User: The target is a DUF1330 domain-containing protein from Bacteroidota.

Target sequence: MIVYYINSYDIEDEAEFEKYPPKVRPLLEKYGAEVLASDTNALPVEGTARKMNAIIKFPSLEAALQCYNDPEYAAIKEIRHRSVKNCTMVLVKAFEKEL

Starting antibody Fv: VH: EVQLVQSGAEVKKPGASVKVSCKASGYTSKAYFIYWVRQAPGQGLEWIGEISGVTRKANFNEKFKSRATLTVDTSTSTAYLELSSLRSEDTAVYYCARRLTRDYWGQGTLVTVSS VL: DIQMTQSPSSLSASVGDRVTITCKASQNIILLLAWFQQKPGKAPKGLIYSASELDSGVPSRFSGSGSGTDFTLTISSLQPEDFATYYCQQRLGGIPTFGQGTKVEIK

Predicted structure:
Amino acid sequence: MIVYYINSYDIEDEAEFEKYPPKVRPLLEKYGAEVLASDTNALPVEGTARKMNAIIKFPSLEAALQCYNDPEYAAIKEIRHRSVKNCTMVLVKAFEKEL
Amino acid sequence: EVQLVQSGAEVKKPGASVKVSCKASGYTSKAYFIYWVRQAPGQGLEWIGEISGVTRKANFNEKFKSRATLTVDTSTSTAYLELSSLRSEDTAVYYCARRLTRDYWGQGTLVTVSS
Amino acid sequence: DIQMTQSPSSLSASVGDRVTITCKASQNIILLLAWFQQKPGKAPKGLIYSASELDSGVPSRFSGSGSGTDFTLTISSLQPEDFATYYCQQRLGGIPTFGQGTKVEIK
């Protein structure tokens, strides 16, 4: 079953954060992930919006969780932890109909 | 449908090396892992290691890390396990399997190590 | 390494019986557990992924449950073709490990 990461956060240290996308990209490819959106300037519509918003498609729940728990991600994750605030990452299931 | 076909049985002497092949057909996914499992006679399954078809980086059970090599030849859709410094306790059926969304298994390759 | 302990090591059952096999992980594996069936002389076959997701073509009499450290494979009404050895495997993201196996034999 296809799943999506819905990630949102505020970038506090832009210089440090710039190290993150190029390091995480090979890992996403390893697990068959596809970045559908990555927007640092999302339009606020309602509520307290975060500046960075991303949608990342994975081929299965297993692949999505294995990617997050891959030992290679441990050091990469720390770059995000020390460079952003108010981070949420949730996994959302695709509808079972062919979408 | 995905099919994995492994090379034939091998008989080896202690100290030698063996290279088992695993040829995949019938799949279109770009991202995948090939992993290797062995099963000694009358015993359970033992995970040896895996290699990403995308990054070509391998990861190993510590037990095999110094003796095992995993490779993938994408032009022939063939994965290889090479195990060196063979001992009698390496006698087993060696399986390849492909994963990312679900697992597909090869038929197994018997490797016999005897003096 | 994450150790996987299956129970029981073997069992005898009759056609039509409900069979339950358990698998316990030495640490939290979330739901990253697979179940495999193996018949003598054959390669293993995937039954269940992510603790409870049946692989296509697997009969509905097979079910999986659990999360964290405690997992269960259930066969609701055992059929003659279900006599086999069953393995769980954790695949959290580091080094995968199998349980020792559970042999299901005809009574």

All structures and outcomes here are computed predictions, with no measurements of binding behind them.

Numbering each chain sequentially (H: heavy, L: light, target unprefixed), is the first trial, H:F33H, predicted to bind more strongly?

Reply: No, it is predicted to bind far more weakly. H:F33, in CDR-H1, rests against target K30 and Y31. Histidine keeps only K30, while H:T55 loses K30 and H:L100 loses Y31 and P59. The larger, nonpolar phenyl ring probably holds this patch together.

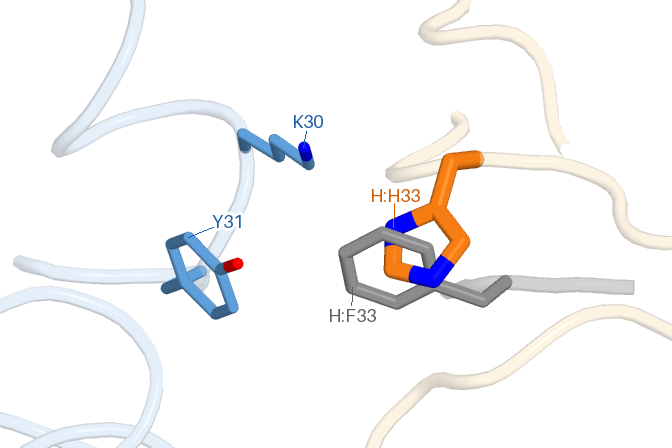
H:F33H beside target K30 and Y31, with the old side chain gray, the new one orange and target residues blue. Throughout, dashed lines are the polar contacts of just the one model drawn; the discussion ignores those that don't recur across predictions.

User: Is predicted binding enhanced by L:G94Y?

Reply: No, it is essentially unaltered. This CDR-L3 glycine only grazes target P71, whereas tyrosine lies against it. Rings often sit well on proline, but the added contact brings no evident benefit, and the baseline stays.

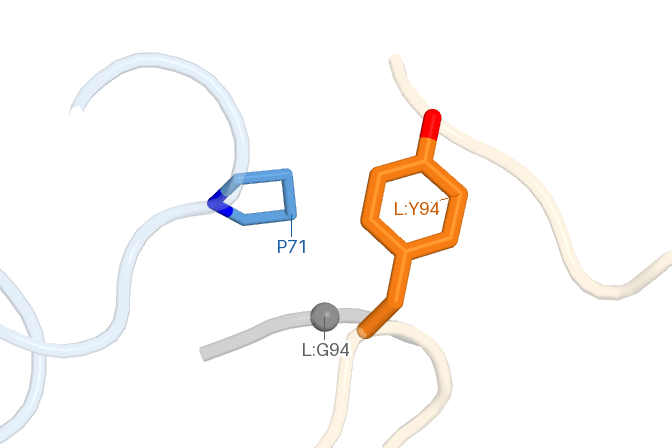
L:G94Y near target P71.

User: After L:S50G, how well is the binder expected to bind?

Reply: Probably less well than before. The CDR-L2 serine just brushes target E62, and glycine makes a backbone hydrogen bond to it. L:Y49 also gains contact with E62, and H:K57 with E72. However, H:F33 and H:L100 lose Y31, and H:T55 loses K30, which may outweigh those gains.

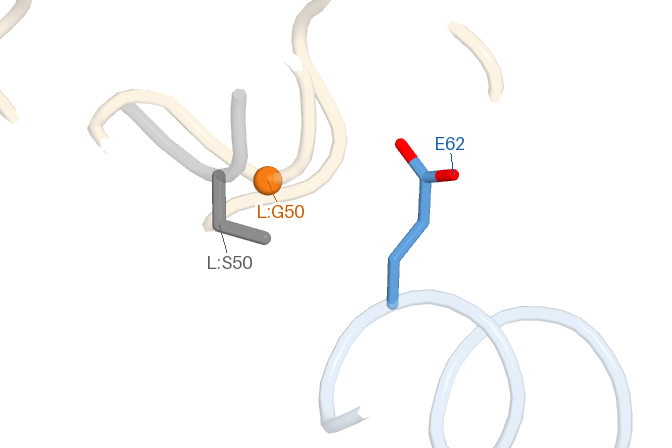
L:S50G near target E62.

User: Tell me whether H:V54T+H:T55D+L:L92F+L:G93P leaves predicted binding better or worse than the baseline.

Reply: Better, and it becomes the baseline. In CDR-L3, proline settles against target Q66, N69 and D70, which glycine only skimmed, and may stiffen the loop. L:F92 keeps the leucine's contact with N69. In CDR-H2, H:T54 retains K30 but drops E29, while H:D55 gives up K30 and sits near the similarly charged E72.

Elsewhere, L:I30 reaches target L65, and L:S50 meets L61 and hydrogen-bonds to the E62 backbone, though H:S52 loses K30 and L:L31 loses L61. Since the edits arrive together, none can be credited alone.

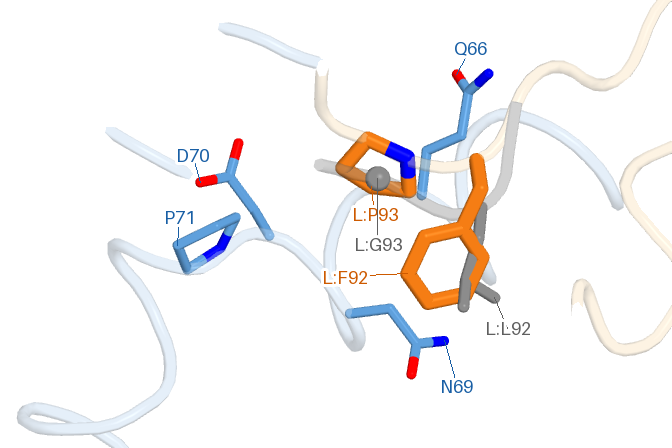
L:G93P and L:L92F with target Q66, N69, D70 and P71.

User: What does H:D55G do to predicted affinity?

Reply: It reduces it sharply. Glycine removes the aspartate's potential repulsion with target E72 but makes no lasting contact itself. H:R99 gains a salt bridge to E62, yet H:F33 loses Y31, H:T54 loses K30 and H:L100 loses P59. One possibility is that glycine loosens CDR-H2 and unsettles its neighbors.

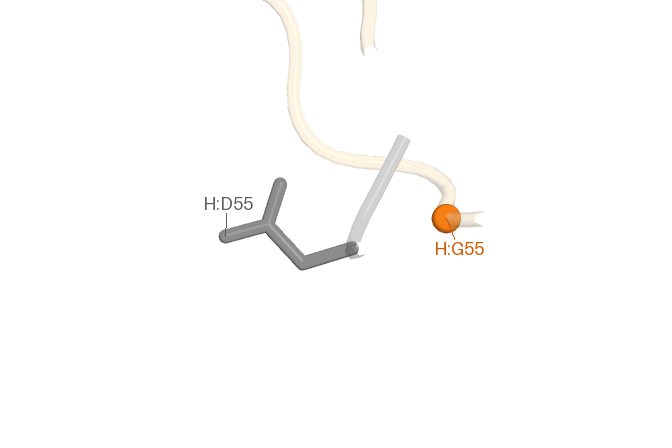
H:D55G, with the old binder laid onto the new pose and no target residue close enough to draw.

User: Tag the prediction for H:T54A+H:R99Y+L:S50A+L:R91F as better, worse or tie.

Reply: Worse, by a wide margin, and the variant cannot be placed reliably on the target. In the baseline, L:R91 forms a salt bridge with target E62 and a backbone hydrogen bond with Q66, while H:R99 lies at the fringe of both. L:S50 contacts L61 and the E62 backbone, and H:T54 touches K30. Removing both arginines beside an acidic residue is a plausible cause, but this trial cannot separate the edits.

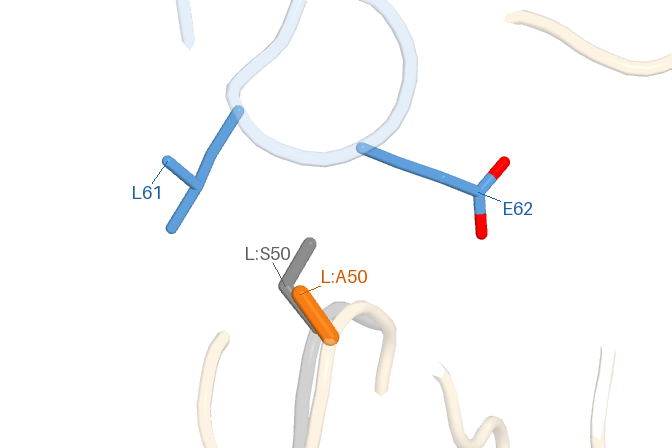
L:S50A near target L61 and E62, with the variant laid onto the earlier design's pose.

User: Is the L:E53I variant predicted to bind more strongly?

Reply: No, far more weakly. The CDR-L2 glutamate lies against target L61, and with isoleucine no dependable binding pose emerges. A hydrophobic side chain would seem to suit a leucine neighbor, so the contacts do not explain this result.

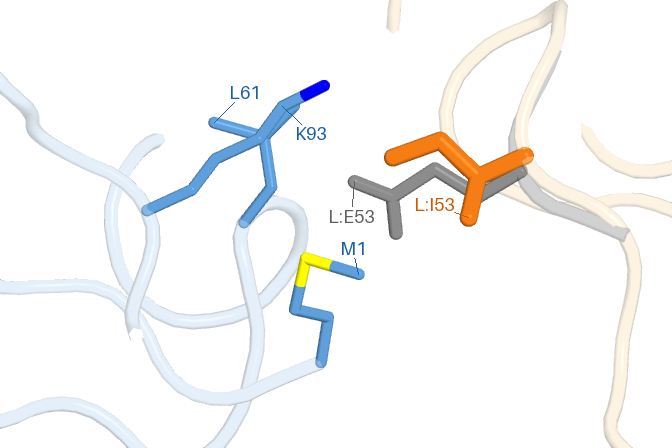
L:E53I near target M1, L61 and K93, with the variant laid onto the earlier design's pose.

User: Does L:I30E enhance binding in the prediction?

Reply: Yes, it enhances it, and the edit joins the baseline. In CDR-L1, isoleucine's nonpolar contact with target L65 gives way to a hydrogen bond from glutamate to N69. H:D55 also comes against K30. A carboxylate is a good partner for an asparagine amide, and L:L31 and L:L32 still cover L65, which may make the trade affordable.

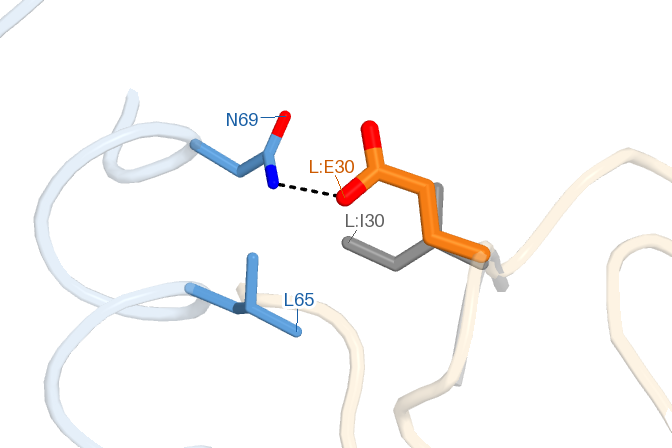
L:I30E with target L65 and N69.

User: After H:R99T+L:L32N+L:Y49H+L:E53Y, how well should it bind?

Reply: Probably much less well, and the predicted placement is unreliable. In the baseline, H:R99 hydrogen-bonds to target Q66, and L:L32 nestles against E62, L65 and Q66. The framework residue L:Y49 only grazes E62, as L:E53 does M1 and L61. Shortening the arginine and making the leucine polar could both weaken the hold on this helix, though no single edit can be blamed.

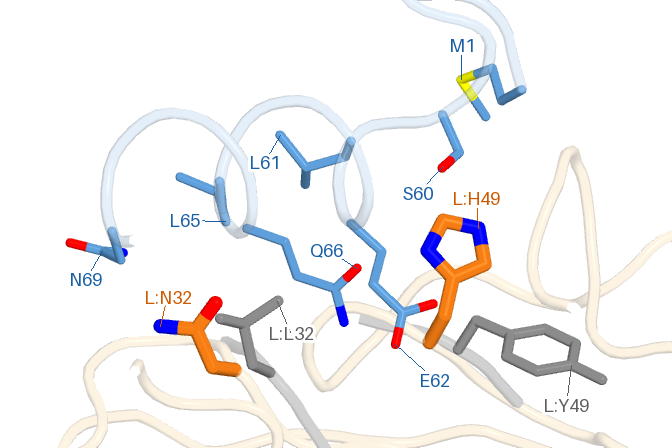
L:L32N and L:Y49H with target M1, S60, L61, E62, L65, Q66 and N69.

User: Does L:P93R leave predicted binding better or worse than the baseline?

Reply: Much worse. Proline fits against target Q66, N69 and D70, whereas arginine finds no stable partner, despite the acidic D70. L:E30 also loses its hydrogen bond to N69, L:L31 loses L65 and L:L32 loses Q66. The compact, rigid ring probably helps seat the light chain in a way that a long, flexible side chain cannot.

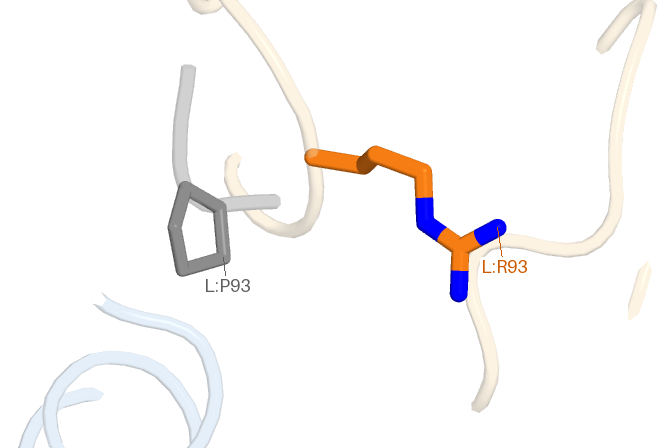
L:P93R, with the old binder laid onto the new pose and no target residue near enough to draw.

User: What is H:F33L expected to do to affinity?

Reply: Reduce it greatly. Leucine holds neither target K30 nor Y31. H:D55 loses its contact with K30, which in this baseline includes a salt bridge, and H:R99 loses its hydrogen bond to Q66. Taken with the histidine result, this suggests that neither a smaller ring nor hydrophobicity alone can replace phenylalanine's broad, flat face.

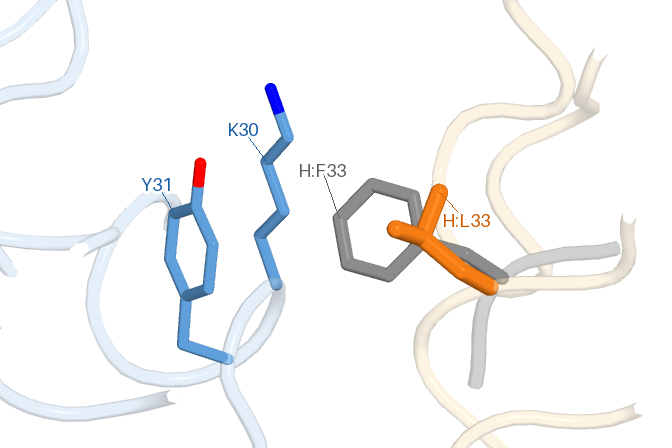
H:F33L with target K30 and Y31.

User: Is the prediction for L:P96F better, worse or a tie?

Reply: Better, so it enters the baseline. This CDR-L3 proline has no persistent contact with the target, and phenylalanine only brushes Q66, while H:L100 loses a backbone hydrogen bond to S60. These contacts do not account for the gain. The ring might support the loops where the heavy and light chains meet, but that is conjecture.

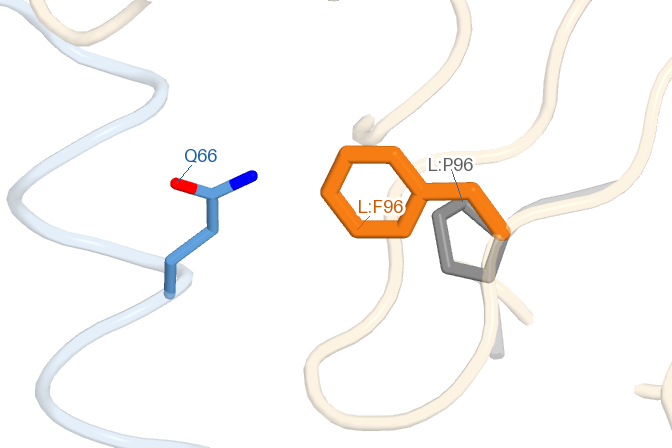
L:P96F near target Q66.

User: Is the H:S52K variant predicted to bind more strongly?

Reply: No, it appears to bind more weakly. Both serine and lysine touch target K30, but with lysine, H:T54 and H:D55 lose hold of it, salt bridge included. A long, positive side chain may crowd K30 or compete with it for the aspartate.

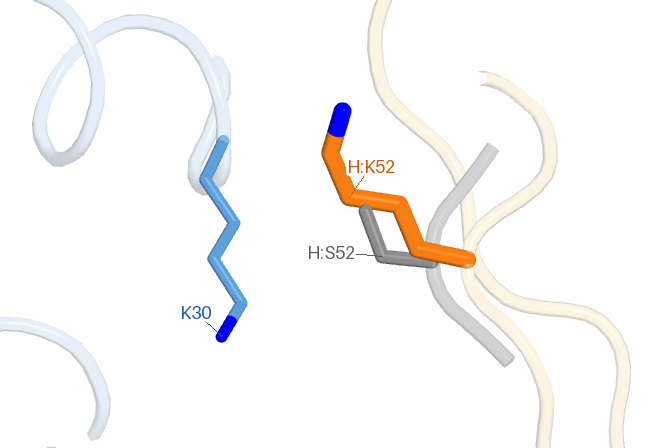
H:S52K beside target K30.

User: Is modelled binding enhanced by L:L32R?

Reply: No, it is greatly diminished. Leucine fits against target E62, L65 and Q66, and with arginine no trustworthy pose is found. Although E62 offers an opposite charge, this spot probably needs a compact nonpolar group. The earlier variant containing L:L32N is consistent with that, though it carries other edits.

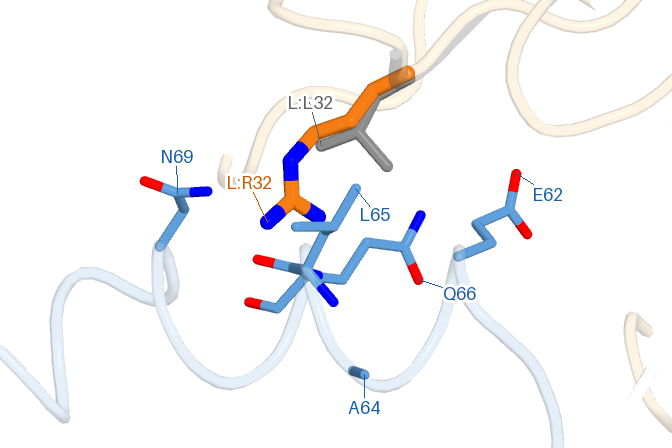
L:L32R near target E62, A64, L65, Q66 and N69, with the variant laid onto the earlier design's pose.

User: After H:D55E, how well is it expected to bind?

Reply: Probably about as well as before, so the baseline keeps aspartate. Glutamate preserves the contact and salt bridge with target K30, and remains near the negative E72. L:E53 gains contact with L61, while H:T54 loses K30. Either length of acidic side chain seems to serve.

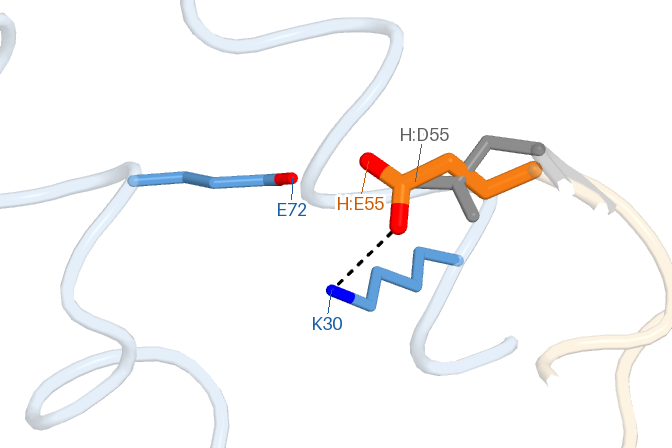
H:D55E with target K30 and E72.

User: Which design is best overall, and what does this target want from a binder?

Reply: The best carries H:V54T+H:T55D+L:I30E+L:L92F+L:G93P+L:P96F. It is predicted to bind far better than the starting design, with a confidently modelled interface.

Final sequence: VH: EVQLVQSGAEVKKPGASVKVSCKASGYTSKAYFIYWVRQAPGQGLEWIGEISGTDRKANFNEKFKSRATLTVDTSTSTAYLELSSLRSEDTAVYYCARRLTRDYWGQGTLVTVSS VL: DIQMTQSPSSLSASVGDRVTITCKASQNIELLLAWFQQKPGKAPKGLIYSASELDSGVPSRFSGSGSGTDFTLTISSLQPEDFATYYCQQRFPGIFTFGQGTKVEIK

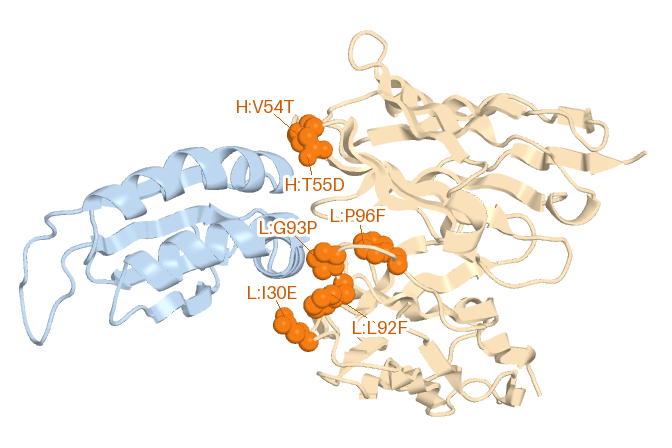
The final complex, with the target pale blue, the binder pale orange and side chains that differ from the start as orange spheres.

Around target K30 and Y31, the predictions favor phenylalanine at H:33, a small serine at H:52 and an acidic residue at H:55 to pair with K30. H:L100 covers Y31 and P59, H:T101 also meets P59, and H:K57 pairs with E72, though these positions are never varied.

Along the target stretch from L61 to D70, they favor leucine at L:32, serine at L:50, proline at L:93 and glutamate at L:30 to hydrogen-bond with N69. L:R91 pairs with E62 and H:R99 bonds to Q66, so both look worth keeping, although they are only replaced alongside other edits. H:T54 and L:F92 likewise lack individual tests. L:F96 and L:E53 are favored for reasons the contacts leave unclear.

The predictions disfavor histidine or leucine at H:33, glycine at H:55 or L:50, isoleucine at L:53, and long positive side chains at H:52, L:32 or L:93, even where a target acid is nearby. An added contact, such as tyrosine at L:94 against P71, need not improve predicted binding, so judge each edit also by what happens to the contacts around it.